Edits to a nanobody directed at a polymerase nucleotidyl transferase domain

The target was a polymerase nucleotidyl transferase domain-containing protein from an Actinomycetes bacterium.

Target sequence: MKNKLEELKVERVTIIELAKKHKAFNVAVFGSVARGNENSKSDIDFLVDFELGASLIDQAALRIDLCELLETEIDLISRKALRASDRNILQDAIYI

Starting nanobody, numbered sequentially along the chain: QVQLQESGGGLVQAGGSLRLSCAASGTLTRRHVMGWYRQAPGKEREFVATIYSIGFANYADSVKGRFTISRDNAKNTVYLQMNSLKPEDTAVYYCAVRRLGSPEPDYWGQGTQVTVSS

Co-folded model of the target and the binder:
């Protein structure tokens, strides 16, 4: 069985196009999928940058589109929203 | 099991249009991704277009702006509208289905010939 990270790479082009539609770039995954210890019920945690003109509406819309595309629960965090206590997220993140 | 039947191929002059159809027998789920591939004589099969269950579509660069993939979920059918056809579009066109997250199609149709005359 493939892990979720390898499954995401199959959909890479579409994920990047959806991100671009919503002014997002530098798409990475973190959390259990990035560490390789997810189960079938695990969320997919995405970390992205947003262009200067993006809004919270863009972030919400991208999360919904990714949830619909991947048929699973999605958590989506802006890289600029990370706090100092979130340094492990940056260390774990794997760009797709 | 899913069986795929293509139709709509034929001979068309350059600049013309064709619409291909692919009917699937069996139940497709939201985790099924349908697509079109083509194989020209002496060449390897190449990706043309794909459509996800929720309607997102992707295209090969060579067909962007000329081809449109669509699906009718009620009929289990996917379409490829081919406009502004060029001689280099001449190929056997194959319908295929893969699972979300899997790079290789699980099911292939028999193919339909498209010939574009100059």
């Amino acid at each position: 069985m493939k892990n979720k990270l390898e499954e995401l790479k199959v959909e890479r082009v579409t994920i990047i196009e959806l991100a671009k539609k919503h002014k997002a770039f530098n798409v990475a995954v973190f959390g259990s999928v990035a560490r390789g210890n997810e189960n079938s019920k695990s969320d997919i945690d995405f970390l992205v940058d947003f262009e200067l003109g993006a809004s919270l509406i863009d972030q919400a819309a991208l999360r919904i589109d990714l949830c619909e595309l991947l048929e699973t629960e999605i958590d989506l965090i802006s890289r600029k929203a990370l706090r100092a206590s979130d340094r492990n997220i940056l260390q774990d993140a794997i760009y797709i | 099991q899913v069986q795929l039947q293509e139709s709509g191929g034929g001979l068309v002059q350059a600049g013309g249009s064709l619409r291909l159809s692919c009917a699937a027998s069996g139940t497709l789920t939201r985790r099924h991704v349908m697509g079109w591939y083509r194989q020209a004589p002496g060449k390897e099969r190449e990706f043309v277009a794909t459509i996800y269950s929720i309607g997102f579509a992707n295209y090969a660069d060579s067909v962007k702006g000329r081809f449109t993939i669509s699906r009718d979920n009620a009929k289990n059918t996917v379409y490829l509208q081919m406009n502004s056809l060029k001689p280099e579009d001449t190929a056997v066109y194959y319908c295929a289905v893969r699972r979300l997250g899997s790079p290789e199609p699980d099911y292939w149709g028999q193919g339909t010939q498209v010939t574009v005359s100059s």

All structures and binding effects described here were predicted by computation, not measured.

In trial 1, F56G/G101N was predicted to bind far worse than the starting design. The nanobody's F56, in CDR2, had rested against target L18, and the backbone of G101, in CDR3, had hydrogen-bonded to target K2 and E11. The variant could not be placed reliably on the target, and this trial could not apportion the loss between the edits.

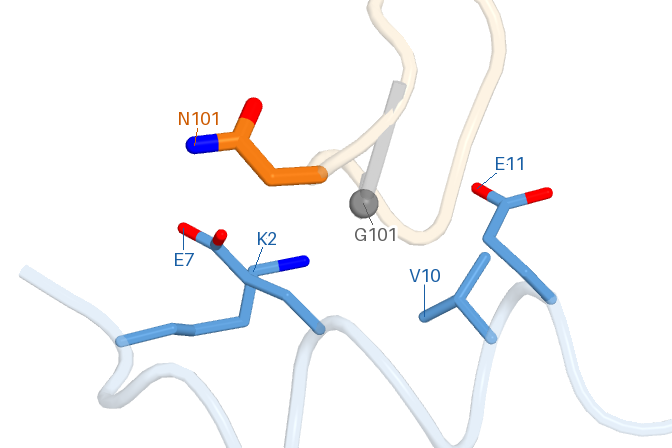
G101N laid onto the earlier pose near target K2, E7, V10 and E11, with the old side chain gray, the new one orange and target residues blue. In every panel, a dashed line is a polar contact in that particular model; the description keeps to bonds found in a majority of the models.

Trial 2, N58R, was predicted to be neutral. In CDR2, N58 had hydrogen-bonded to target T14. Arginine kept that bond and lay along V13, T14 and E17 on the same target helix, but the broader contact brought no evident gain, and the starting design remained the current lead.

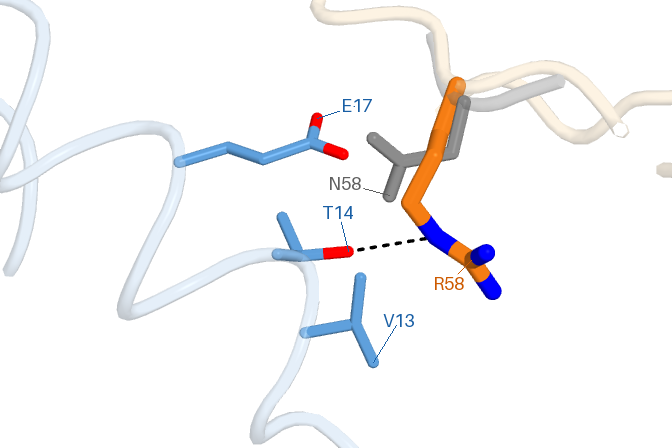
N58R with target V13, T14 and E17.

With Y52R/G101T in trial 3, predicted affinity was much lower. Y52, in CDR2, had hydrogen-bonded to target E11 and T14 while touching both and L69, and G101 had supplied backbone hydrogen bonds. No dependable pose emerged. Arginine may have been a poor substitute for a rigid ring at this partly nonpolar spot, although the threonine could also have been responsible.

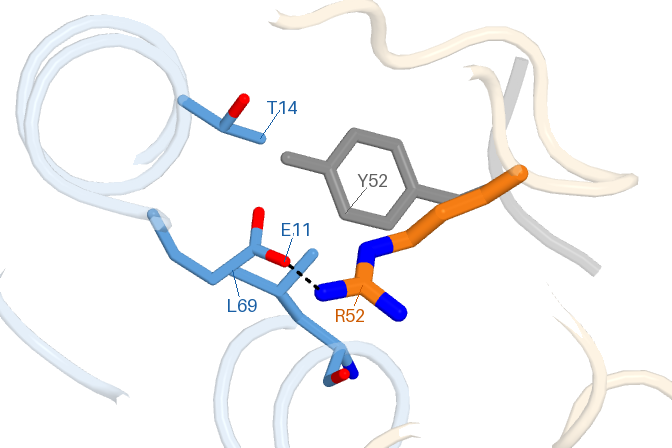
Y52R with target E11, T14 and L69.

The R98K/S102H pair of trial 4 was predicted to weaken binding. In CDR3, lysine preserved the salt bridge from position 98 to target E11, and histidine, like serine, only grazed the target. The nanobody's R31 gained a salt bridge to target E7, while its P103 lost contact with target V10. These mixed changes did not clearly explain the decline.

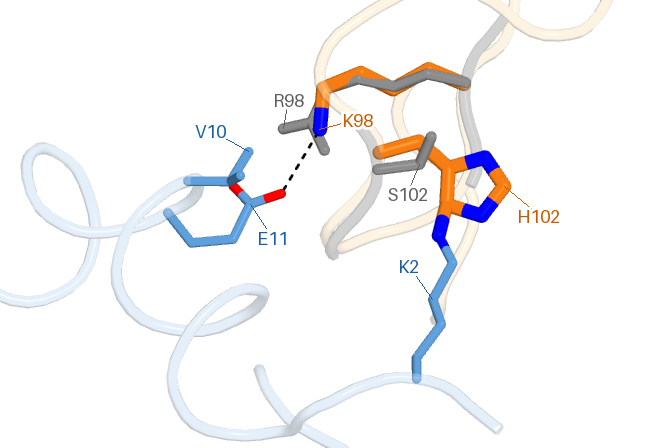
R98K/S102H with target K2, V10 and E11.

Trial 5 introduced R30V/N58P, which was predicted to be deleterious. R30, in CDR1, had formed a salt bridge with E71 in a target loop; valine still touched E71 but had no charge to pair with it. Proline at 58 gave up the hydrogen bond to target T14. Either lost polar interaction could have contributed.

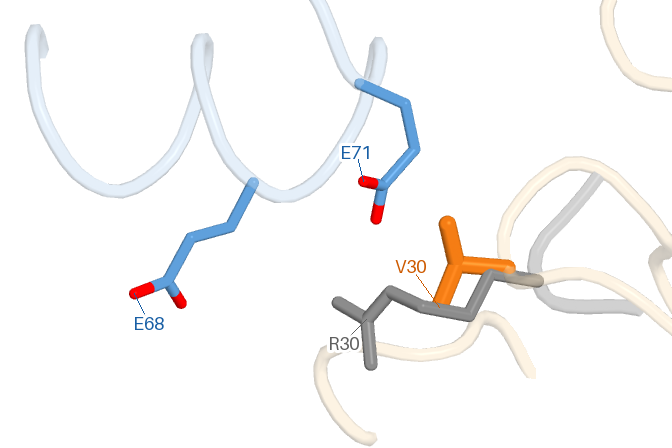
R30V with target E68 and E71.

In trial 6, R98S/P103Q was far inferior by the score, and its binding mode was uncertain. Serine could not reproduce the salt bridge from R98 to target E11, and glutamine put a polar group where proline had met nonpolar target V10. Both were plausible liabilities.

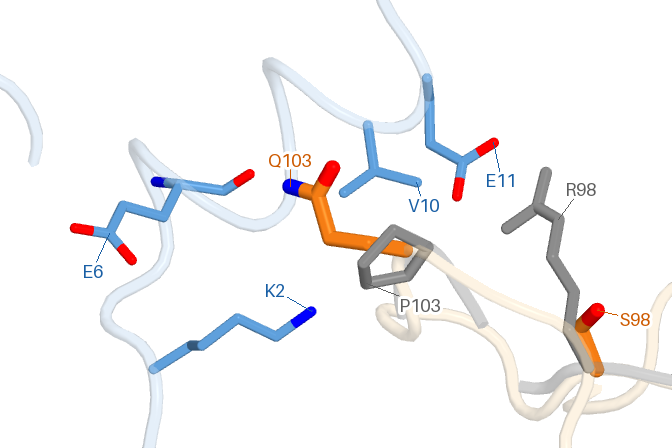
R98S/P103Q laid onto the earlier pose near target K2, E6, V10 and E11.

Y52N/L100I, in trial 7, was predicted to bind much worse. L100, in CDR3, had nestled against target E11, L70 and E71. The variant yielded no trustworthy complex. Asparagine was probably too short to reproduce the tyrosine's hydrogen bonds and packing, and isoleucine moved a branch closer to the backbone, but the effects were not separated.

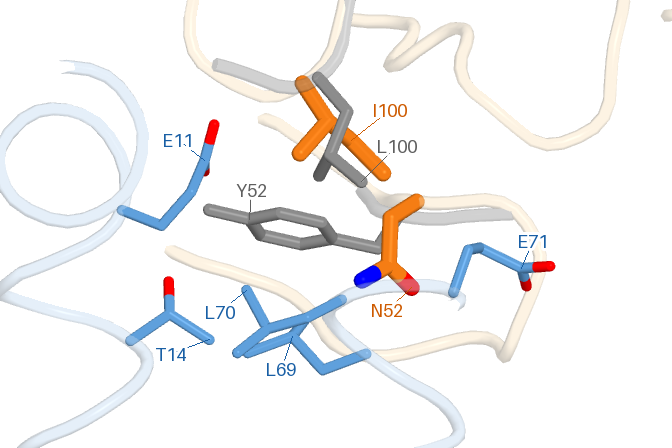
Y52N/L100I laid onto the earlier pose near target E11, T14 and L69 to E71.

Predicted affinity was essentially unchanged by I54V/F56L in trial 8, and the pair was not kept. In CDR2, I54 had touched target E68 and L69, whereas the shorter valine reached only E68. Leucine at 56 maintained the contact with target L18, suggesting that an aromatic ring was not required there.

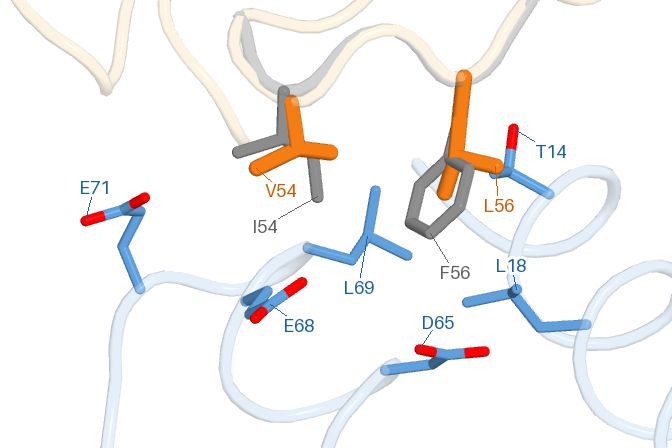
I54V/F56L with target residues including L18, E68 and L69.

Trial 9 tested F56G alone, which was predicted to be strongly deleterious. The side chain that had covered target L18 was gone, and no reliable pose remained. Given the tolerance of leucine, position 56 appeared to need hydrophobic bulk, though glycine may also have loosened the loop. This edit was sufficient to account for the result of trial 1, leaving the effect of G101N unknown.

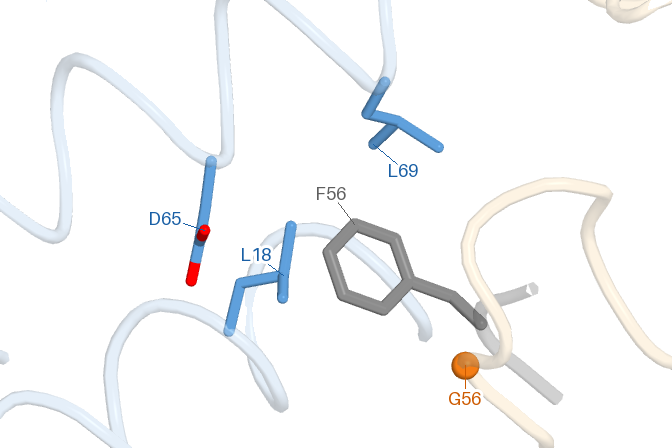
F56G with target L18, D65 and L69.

In trial 10, R31K/G101F was predicted to strengthen binding, and it became the current lead. Lysine at 31, in CDR1, touched target E71 as arginine had. Phenylalanine at 101 retained the backbone hydrogen bond to target E11 and added side-chain contact with E7, E11 and L70. A ring filling the space between target helices was a plausible source of the gain, but neither edit was tested alone.

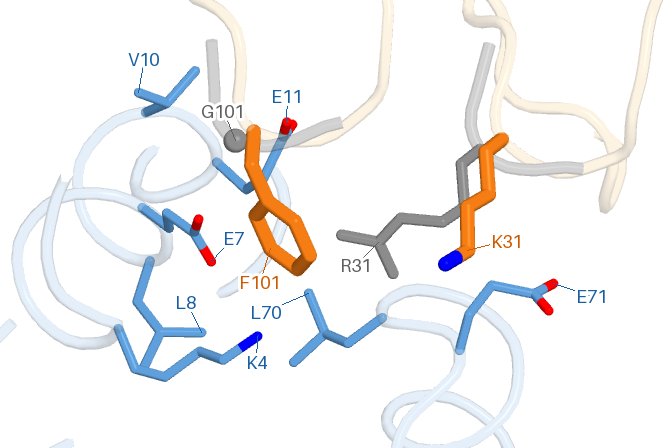
R31K/G101F with target residues including E7, E11, L70 and E71.

P103Y, in trial 11, left predicted affinity about the same and was not retained. Tyrosine lay against target V10 as proline had, so its larger ring apparently served the same purpose without adding to it.

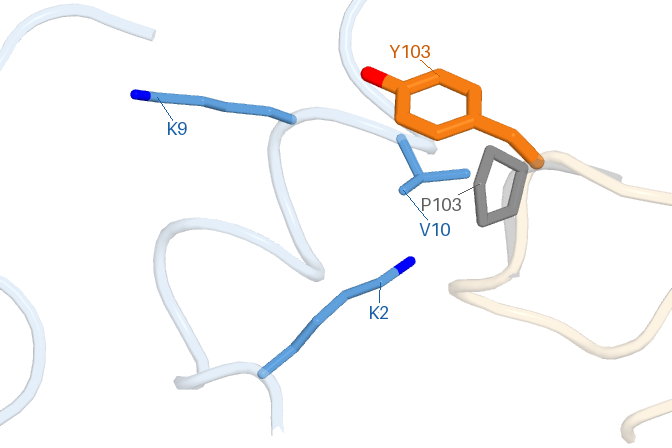
P103Y with target K2, K9 and V10.

Trial 12, Y52L, was predicted to weaken binding sharply. Leucine could not form the tyrosine's hydrogen bonds to target E11 and T14, and the complex could no longer be modelled with confidence. Together with the arginine and asparagine variants, this single edit suggested that the site needed the tyrosine's combination of a flat ring and a well-placed hydroxyl.

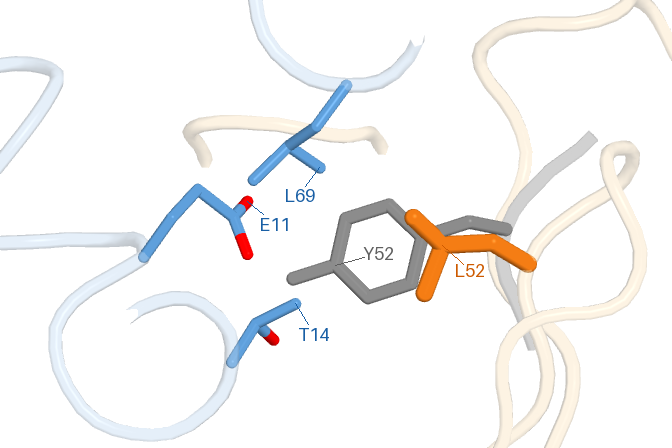
Y52L with target E11, T14 and L69.

For R30K/R98S in trial 13, predicted affinity was lower. Lysine at 30 touched target E71 but, despite its charge, did not keep the salt bridge. Serine at 98 lost the bridge to target E11 and made no consistent contact, and the nanobody's L100 also lost touch with E71. Weaker pairing with these glutamates probably contributed.

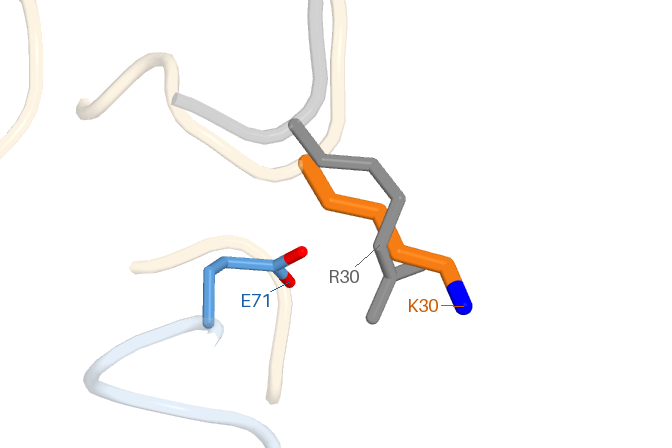
R30K with target E71.

The F101Y edit of trial 14 was predicted to be neutral and was not adopted. Tyrosine reproduced the phenylalanine's contacts with target E7, E11 and L70, and its hydroxyl added a hydrogen bond to the L70 backbone. That bond may only have offset the cost of removing the hydroxyl from water.

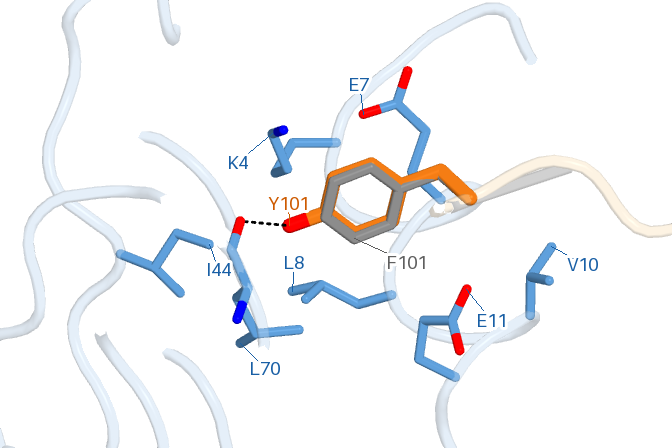
F101Y with target residues including E7, E11 and L70.

In trial 15, L100I/F101L was predicted to bind far worse than the current lead. Isoleucine at 100 kept target E11 but exchanged L70 and E71 for L69. Leucine at 101 kept E7, E11 and the backbone hydrogen bond, but touched L8 instead of L70. Neither residue now reached target L70, which suggested that shape mattered here as well as hydrophobicity.

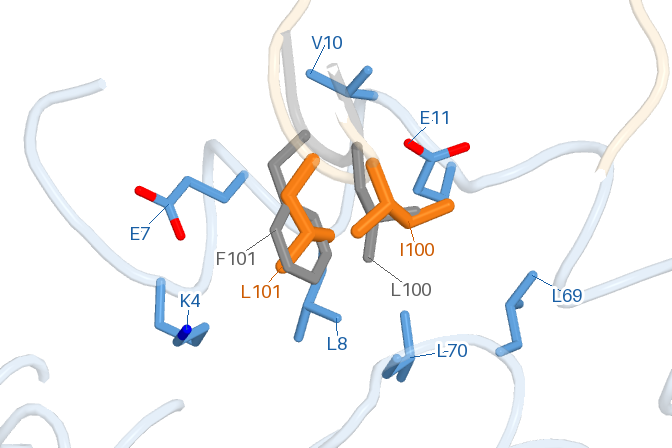
L100I/F101L with target residues including E7, L8, E11, L69 and L70.

Trial 16, F56I/S102Y, was about level with the current lead by the score and was set aside. F56 had by now been touching target T14, E17 and L18; isoleucine met L18 and L69, again preserving hydrophobic cover of L18. Tyrosine at 102 only skimmed target K2 and V10. The nanobody's L100 lost contact with target L70 without an evident net penalty.

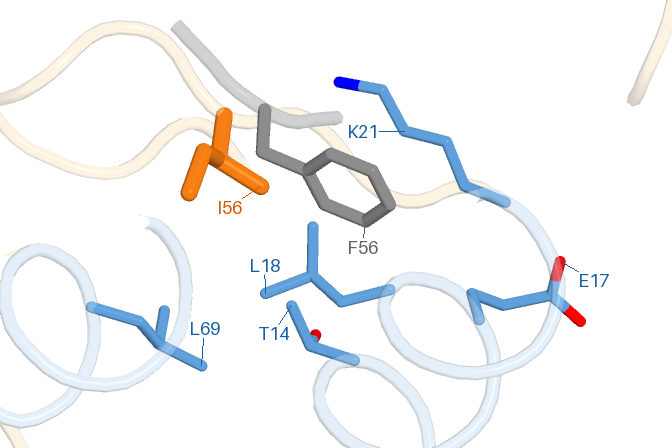
F56I with target T14, E17, L18, K21 and L69.

I54M, in trial 17, was predicted to be beneficial and was carried into the current lead. Methionine kept the isoleucine's contacts with target E68 and L69 and extended to D65. Its longer, flexible side chain probably followed the surface of this helix more closely.

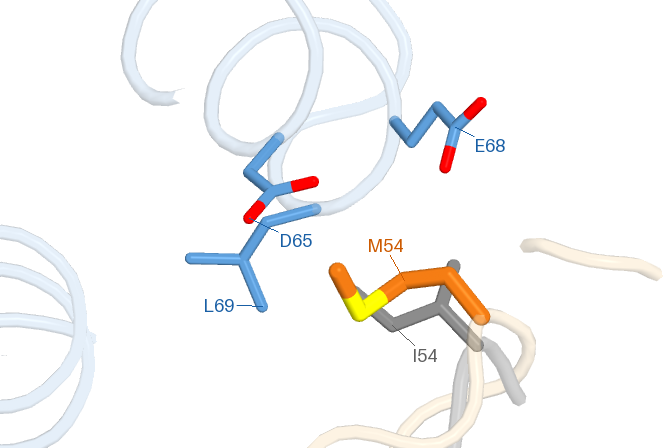
I54M with target D65, E68 and L69.

With N58R/S102V in trial 18, predicted affinity was higher, and both edits were kept. Arginine again preserved the hydrogen bond to target T14 and spread over V13, T14 and E17. Valine at 102 only brushed target V10, and the nanobody's F101 lost a backbone hydrogen bond to target K2. Because N58R alone had been neutral in the starting design, the gain could have reflected the valine, the intervening edits' influence on the arginine, or both.

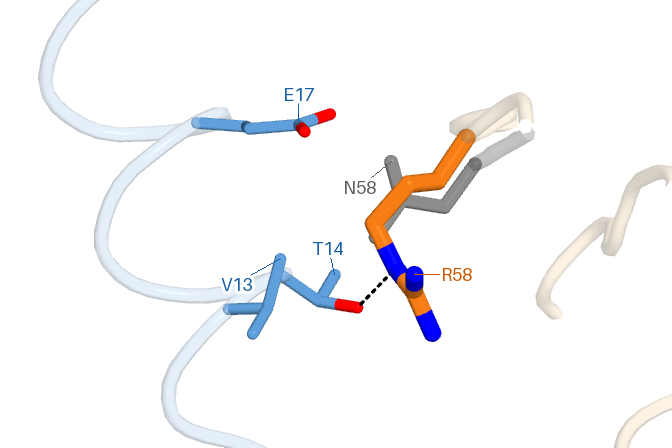
N58R with target V13, T14 and E17.

The best design overall was this last one, R31K/I54M/N58R/G101F/S102V. It had a confidently modelled interface and was predicted to bind far better than the starting nanobody.

Final sequence: QVQLQESGGGLVQAGGSLRLSCAASGTLTRKHVMGWYRQAPGKEREFVATIYSMGFARYADSVKGRFTISRDNAKNTVYLQMNSLKPEDTAVYYCAVRRLFVPEPDYWGQGTQVTVSS

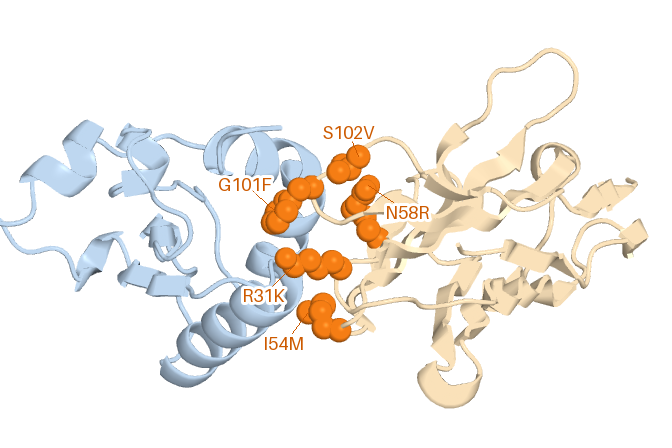
The final complex, with the target pale blue, the nanobody pale orange and the side chains that differ from the start as orange spheres.

Overall, the predictions favored a binder that combined polar contacts to target E11, T14 and E71 with close packing around target L18, L69 and L70. The clearest requirements were tyrosine at nanobody position 52 and a substantial hydrophobic side chain at 56, whether phenylalanine, leucine or isoleucine. The preferred designs had methionine at 54, leucine at 100, an aromatic ring at 101, and arginines at 30 and 98 paired with target E71 and E11, although only the methionine's advantage was isolated. Position 58 accepted asparagine or arginine bonded to target T14, position 103 accepted proline or tyrosine against target V10, and position 102 was peripheral. The predictions argued against replacing Y52 or putting glycine at 56 and, on the evidence of paired edits, against giving up the salt bridges or substituting isoleucine for L100.